# Fitting a minibinder to a DUF5655 protein

The starting design is a helical minibinder of 65 residues, set against a DUF5655 domain-containing protein from Acidobacteriota. Its second helix runs from a lysine-bearing target loop across a sheet of strands, while its third helix lies along one of those strands.

Target sequence: MSHHIMNTNGHSVGEHFENREPVVKEIYKAIVRTAKKLGPVQQDPKKTSIHLVRKTAFAGIATRKTGLILTLKSDSDVVNKRIARREQASAHRWHLEIKLDAPNQVDQEIAAWLEKAYQLAG

Starting design: NRRRLLRRLYRLMRRYLRRRYGRRAADHLDDRADLSADIDDDDDKLAFLRNYARRYPSFYRRYFA

Computed backbone of the complex, before any changes:
């Protein structure tokens, strides 16, 4: 199935890559491939981002012209040079924003953070 | 009740964002709230709104400070 299948809200995965450099989709594919190693993942395109969903959303992907912002659900305030923004969502949840501009940046550190987010969503 | 007040506060913030910063800013609030959708506790929902409002200092000062 194509990434362009519309969800019930009239949004598609594909629309998030319009007017973006081709590398942005390659980064997204690397994220999704990595996340799917953990178990079932639903791709849920919203208005400003694509959510990756287990039972609840565990990640958000906001595309930009030459890269994307990966937002990960976390149960701790993680300090790391790759985290561009840490936003507390509630007493026990943070959203960690990571900027990515090349597919090889989706490495084992990202995979470990995706795994922790995936476990929180299940 | 508290849940009704939370819905009212959410709608107020969304309207403020739409008017001052455009539809994309209001949509971003909705999408970020969806990332927090597994939060059932009203105090945690209020904390989400308060923390998100920090992105908008004038709104924060008026309704949360």
């Amino acid at each position: 199935m194509s990434h362009h299948i519309m969800n019930t809200n009239g949004h598609s995965v594909g629309e998030h890559f319009e007017n973006r450099e081709p590398v942005v989709k390659e980064i997204y594919k690397a994220i999704v491939r990595t996340a799917k190693k953990l178990g079932p993942v639903q791709q849920d395109p919203k208005k400003t981002s694509i959510h990756l969903v287990r039972k609840t959303a565990f990640a958000g992907i906001a595309t930009r012209k030459t890269g994307l912002i990966l937002t990960l659900k976390s149960d701790s305030d993680v300090v790391n040079k790759r985290i561009a923004r840490r936003e507390q969502a509630s007493a026990h949840r943070w959203h960690l924003e990571i900027k990515l501009d090349a597919p090889n940046q989706v490495d084992q550190e990202i995979a470990a953070w995706l795994e922790k987010a995936y476990q929180l969503a299940g | 009740n508290r849940r009704r007040l939370l819905r009212r506060l959410y709608r107020l913030m969304r309207r403020y964002l739409r008017r001052r910063y455009g539809r994309r800013a209001a949509d971003h609030l909705d999408d970020r709230a969806d990332l927090s959708a597994d939060i059932d506790d009203d105090d945690d929902k209020l904390a989400f709104l308060r923390n998100y409002a920090r992105r908008y200092p004038s709104f924060y000062r008026r309704y949360f400070a």

All structures and outcomes here are computed, not measured, and reflect a model's assessment of the interface. Every edit is made on the binder, and each design is compared with the template, the best design so far.

## Helix 2 and its surroundings

Binder Arg24 rests on target Thr48, close to the target's like-charged Arg20 and Arg64, while binder Ile39 grazes target Ala89 and Ser90. What do R24A and I39D do together?

Result: Predicted binding is about the same, and the template stays. Ala24 only brushes target Thr48, and Asp39 has no lasting partner. Binder Asp38 trades contact with target Thr56 for a salt bridge to target Arg93, so small gains and losses may cancel.

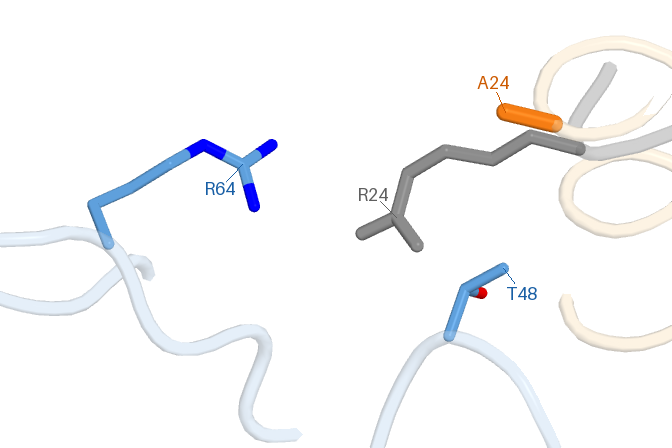
R24A beside target Thr48 and Arg64, with the old side chain gray, the new one orange and target residues blue. Throughout, dashed lines are the polar contacts of just the one model drawn; some don't hold up in repeat predictions, and the text doesn't count them.

Binder Asp31 lies against target Lys46 and hydrogen-bonds to the target's Lys47 and Thr48 backbone, the Thr48 side chain and, through its own backbone, His51. How does D31S fare alongside I39Y at the lightly engaged Ile39?

Result: A large predicted loss. Ser31 bonds to target Ser49 and His51 instead, Tyr39 meets target Ser90, and binder Phe48 loses its backbone bond to target Ala89. Losing the aspartate's bonds is a plausible cause, though the two edits are not separated.

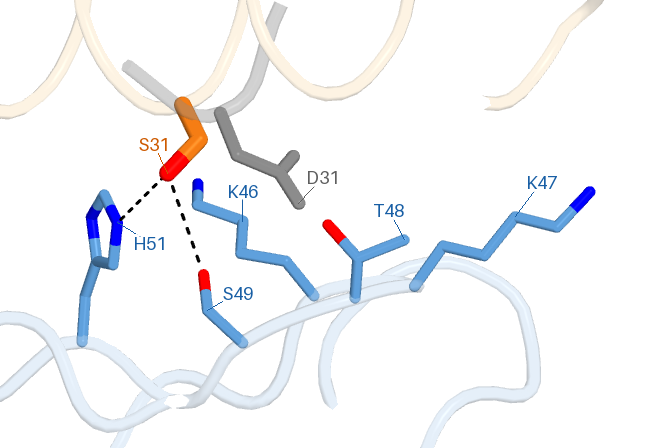
D31S among target Lys46, Lys47, Thr48, Ser49 and His51.

Binder Arg32 forms salt bridges with target Glu87 and Glu97 and leans on target His95. What follows from R32H?

Result: This design is expected to be a weaker binder. Histidine, shorter and mostly neutral, only skims those residues, and some loop and helix 3 contacts also go. Reach or charge probably matters here.

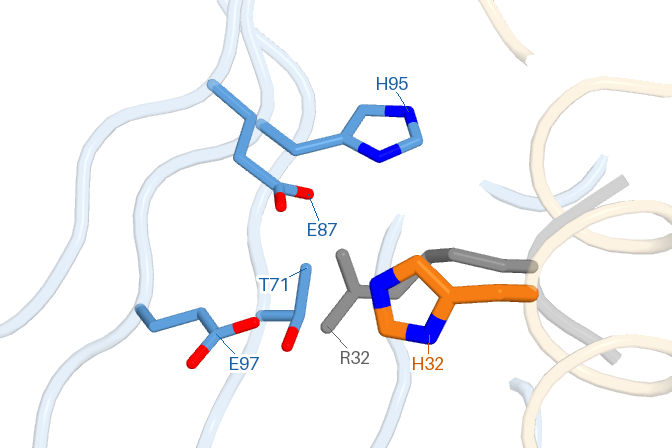
R32H with target Thr71, Glu87, His95 and Glu97.

What about R32A, which trims the same bridging arginine to a methyl group?

Result: Again there is a predicted loss. Ala32 makes no lasting contact, suggesting that this template draws support from the arginine's salt bridges, its packing or both.

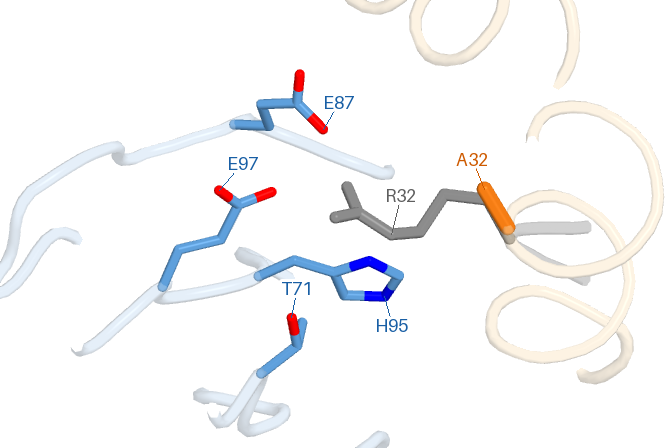
R32A with target Thr71, Glu87, His95 and Glu97.

Binder Leu35 sits on target Ala57, Ala59, Thr71 and His95, with its backbone hydrogen-bonded to target Lys73. How does L35V compare?

Result: The predicted loss is large, and the model cannot place the binder reliably. Valine is shorter and less suited to a helix, so it may leave this patch underfilled.

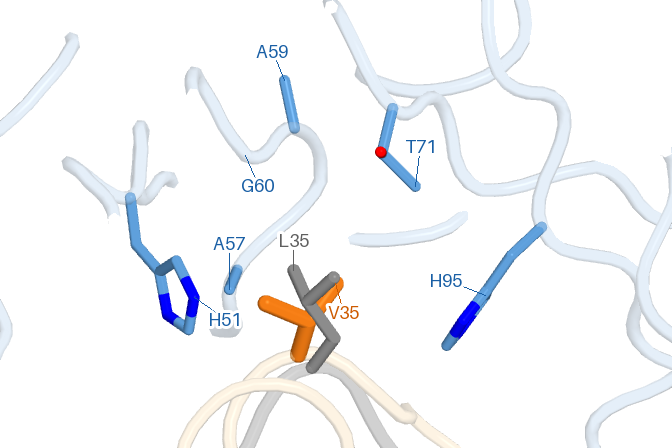
L35V laid onto the earlier design's pose, with target His51, Ala57, Ala59, Gly60, Thr71 and His95.

On helix 3, binder Ala47 makes glancing contact with target Ala89 and Ser90. What does A47S bring?

Result: The prediction hardly moves. Ser47 grazes the same residues, and its hydroxyl apparently finds no useful partner.

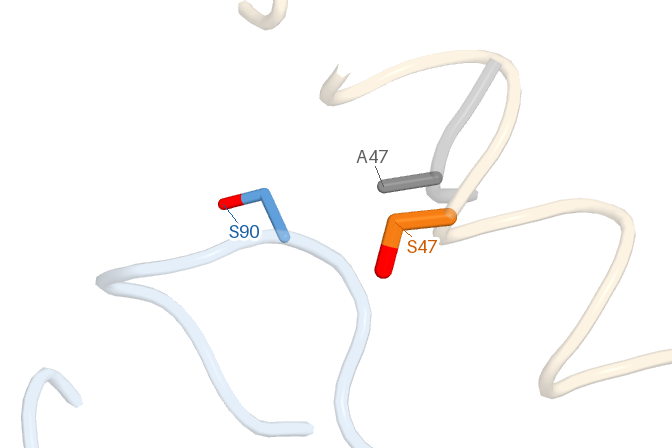
A47S beside target Ser90.

## The lysine loop and the face of the sheet

Binder Asp31 hydrogen-bonds to the target loop at Lys47 and Thr48. What happens when D31Y puts an aromatic ring there?

Result: A much weaker binder is expected, with no dependable pose. Tyrosine probably cannot reproduce a compact carboxylate's bonds to the loop backbone.

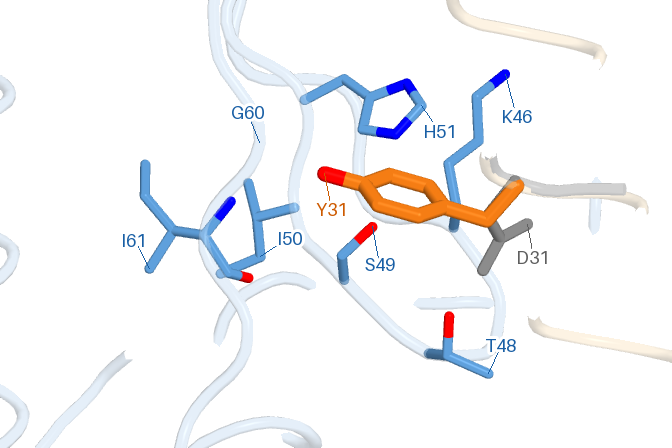
D31Y laid onto the earlier design's pose, with target Lys46, Thr48, Ser49, Ile50, His51, Gly60 and Ile61.

Binder Asp34 forms a salt bridge with target Lys46 and a hydrogen bond with target His51, but sits near the target's acidic Asp44. Its neighbour Leu35 covers the patch around target Ala57 and Ala59. What do D34K and L35F do together?

Result: A predicted gain, and this design becomes the template. Phe35 keeps leucine's partners and also lies against target His51, Phe58, Gly60 and Lys73. Lys34 retains only its packing against target Lys46. Elsewhere, binder Phe48 lets go of target Ala89, and binder Asp31 loses its bond to target His51. Fuller coverage of the sheet may outweigh these losses, but relief of repulsion from target Asp44 could also contribute, so neither edit takes sole credit.

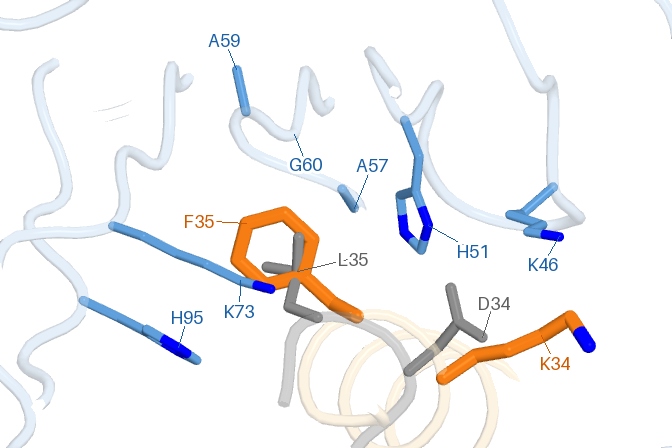
L35F and D34K with target Lys46, His51, Ala57, Ala59, Gly60, Lys73 and His95.

In this template, binder Asp31 still bonds to target Lys47 and Thr48. How does D31Q, a longer, neutral amide, fare?

Result: It brings a large predicted loss and leaves the binder's placement uncertain. Glutamine can form hydrogen bonds, so its length or lack of charge is the likely problem.

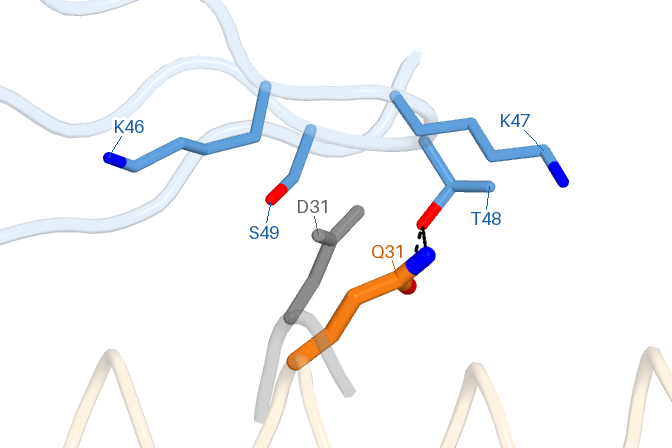
D31Q with target Lys46, Lys47, Thr48 and Ser49.

## The glutamate pair and the rim

Binder Arg32 still bridges target Glu87 and Glu97, though it no longer leans on target His95. What does R32A do in this setting?

Result: Predicted binding is essentially unchanged, although Ala32 holds no steady contact. The edit that hurt earlier is now tolerated, perhaps because the template carrying Lys34 and Phe35 depends less on the arginine. It is not carried forward.

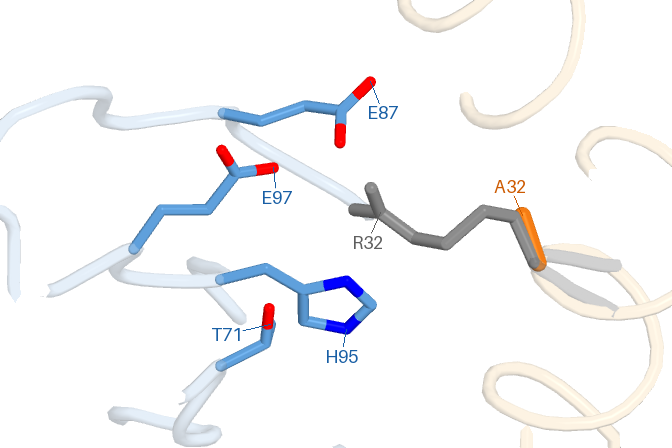
R32A near target Thr71, Glu87, His95 and Glu97.

Binder Arg23, on helix 2, has no stable partner on the target. What comes of R23Q?

Result: No real change is predicted. Gln23 is equally unengaged, so the charge here seems to matter little.

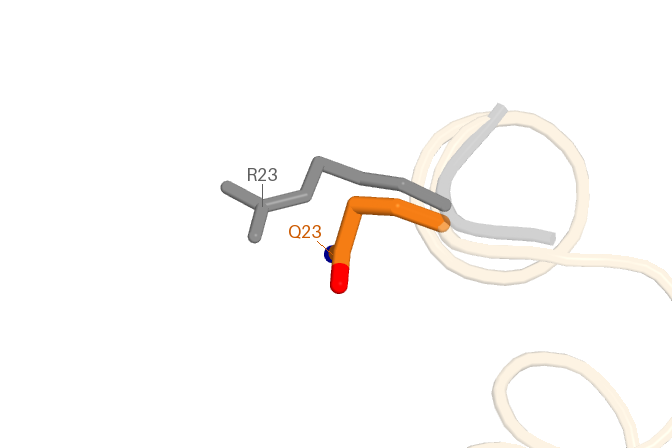
R23Q, with no target residue near enough to draw.

From helix 3, binder Arg55 forms salt bridges with target Glu87 and Glu97, close to the target's positive Arg85. How does R55L compare?

Result: The two designs are predicted to bind about equally. Leu55 has no steady contact, while binder Arg32 loses its bridge to target Glu97 and comes near target Arg85. Attraction and repulsion at Arg55 may roughly balance.

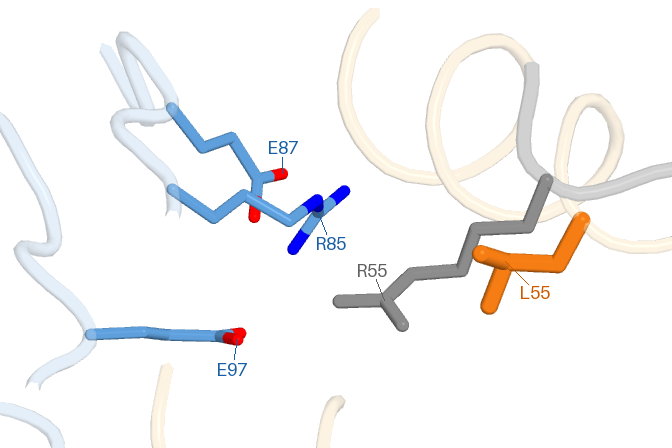
R55L with target Arg85, Glu87 and Glu97.

Binder Ala37, in the loop after helix 2, makes no regular contact with the target. What does A37N do?

Result: The prediction stays level. Asn37 just reaches target Thr56, probably too lightly to count.

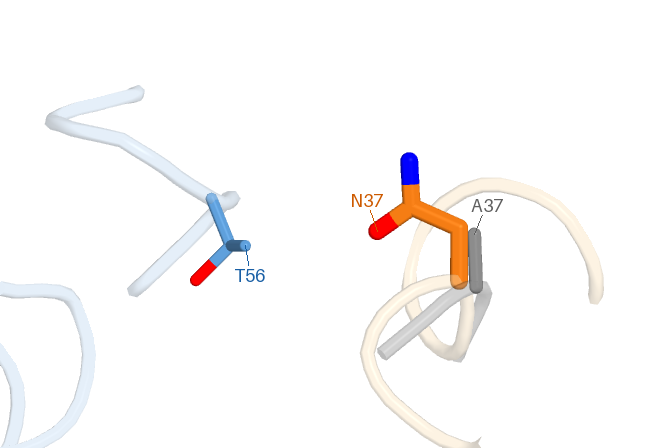
A37N beside target Thr56.

What if R55P replaces binder Arg55, partner of the target's two glutamates, with a proline?

Result: Neither a gain nor a loss is predicted. Pro55 has no lasting contact, and binder Arg32 again loses target Glu97. Proline often disrupts helices, and the contacts do not explain why it is tolerated here.

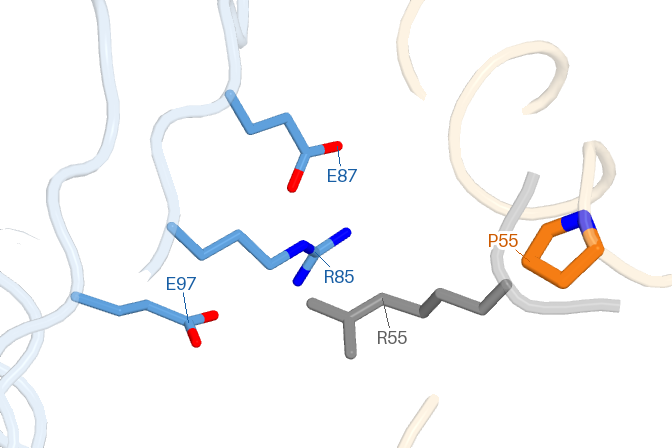
R55P with target Arg85, Glu87 and Glu97.

## Across the sheet, from the loop to helix 3

Binder Phe35 spreads over the target's sheet around Ala59, Thr71 and His95. How does the larger ring system of F35W fare?

Result: This is expected to be a far weaker binder, and no trustworthy pose emerges. Taken with valine's result, it suggests a site of limited size that phenylalanine fills and tryptophan overfills.

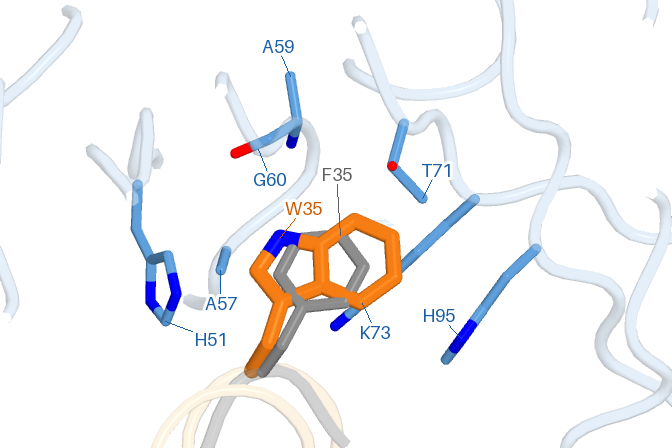
F35W with target His51, Ala57, Ala59, Gly60, Thr71, Lys73 and His95.

Binder Asp27 forms a salt bridge with target Lys47, as binder Arg55 does with target Glu87 and Glu97. What happens with D27H and R55T together?

Result: Predicted binding holds steady. His27 still rests on target Lys47, without the bridge, and Thr55 disengages. Binder His28 now meets target Thr48 and binder Asn51 bonds to target Glu87, which may compensate.

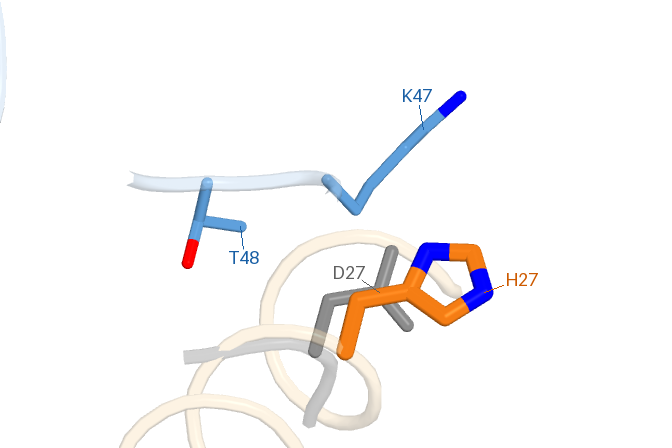
D27H with target Lys47 and Thr48.

Binder Asp31 presents its carboxylate to target Lys47 and Thr48. What does D31N, a neutral side chain of nearly the same shape, do?

Result: A large predicted loss follows. Like serine, Asn31 switches to target Ser49 and His51, and the binder's Arg24 and Lys34 also lose their packing against the loop. With size almost constant, the likely need is a negative group accepting hydrogen bonds from backbone amides beside the target's lysines.

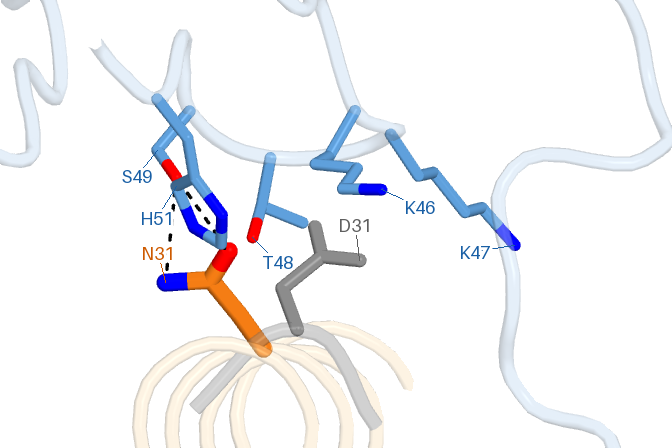
D31N with target Lys46, Lys47, Thr48, Ser49 and His51.

Binder Ser36, at the end of helix 2, lightly brushes target His95. What is the effect of S36A?

Result: The design is expected to be a stronger binder and becomes the template. Ala36 touches target His95 just as lightly, but binder Phe48 regains contact with target Ala89. The local contacts do not explain the gain; alanine may steady the helix.

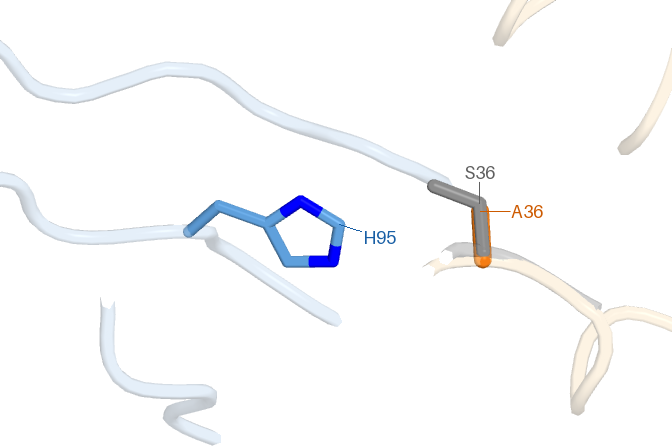
S36A beside target His95.

Binder Ala47 has no steady target contact in this template. What does A47L do?

Result: There is a predicted gain, and the edit is kept. Leu47 settles against target Gln88 and Ser90, and binder Asp44 gains a hydrogen bond to the backbone of target Ala91. Leucine seems to span a gap that alanine and serine are too short to close.

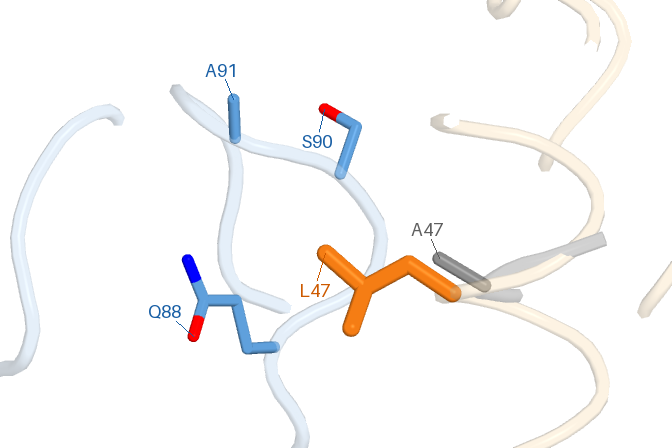
A47L with target Gln88, Ser90 and Ala91.

## What this target wants from a binder

The best design carries D34K, L35F, S36A and A47L. It is expected to be a far stronger binder than the start, and its interface is modelled with confidence.

Final design: NRRRLLRRLYRLMRRYLRRRYGRRAADHLDDRAKFAADIDDDDDKLLFLRNYARRYPSFYRRYFA

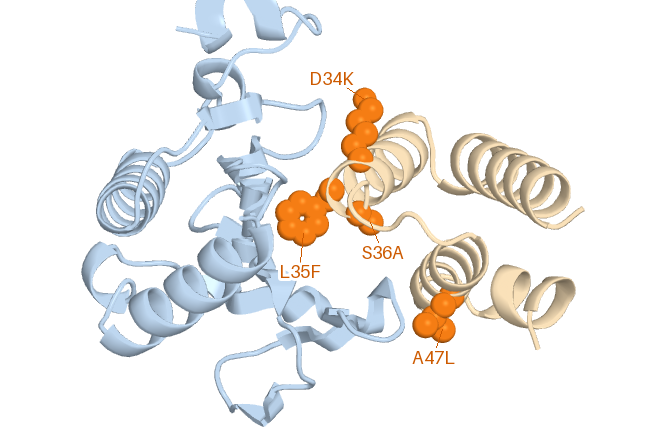
The final complex, with the target pale blue, the binder pale orange and side chains that differ from the start as orange spheres.

The predictions favor two anchors on binder helix 2. One is aspartate at position 31, bonded to the target loop at Lys47 and Thr48; every design replacing it, even with asparagine, suffers a large predicted loss. The other is a well-sized hydrophobic side chain at position 35, lying on the target's sheet. Leucine serves, and phenylalanine, introduced together with Lys34, does best, while valine and tryptophan are to be avoided.

Around these anchors, the predictions favor alanine at binder position 36 and leucine at 47, where it reaches target Gln88 and Ser90. Salt bridges to the target's glutamates are more negotiable: with Lys34 and Phe35 in place, binder Arg32 or Arg55 can go, although removing both is untested. The edits tried at binder positions 23, 24, 27 and 37 make little predicted difference, so there appears to be room for variation there while the anchors are preserved.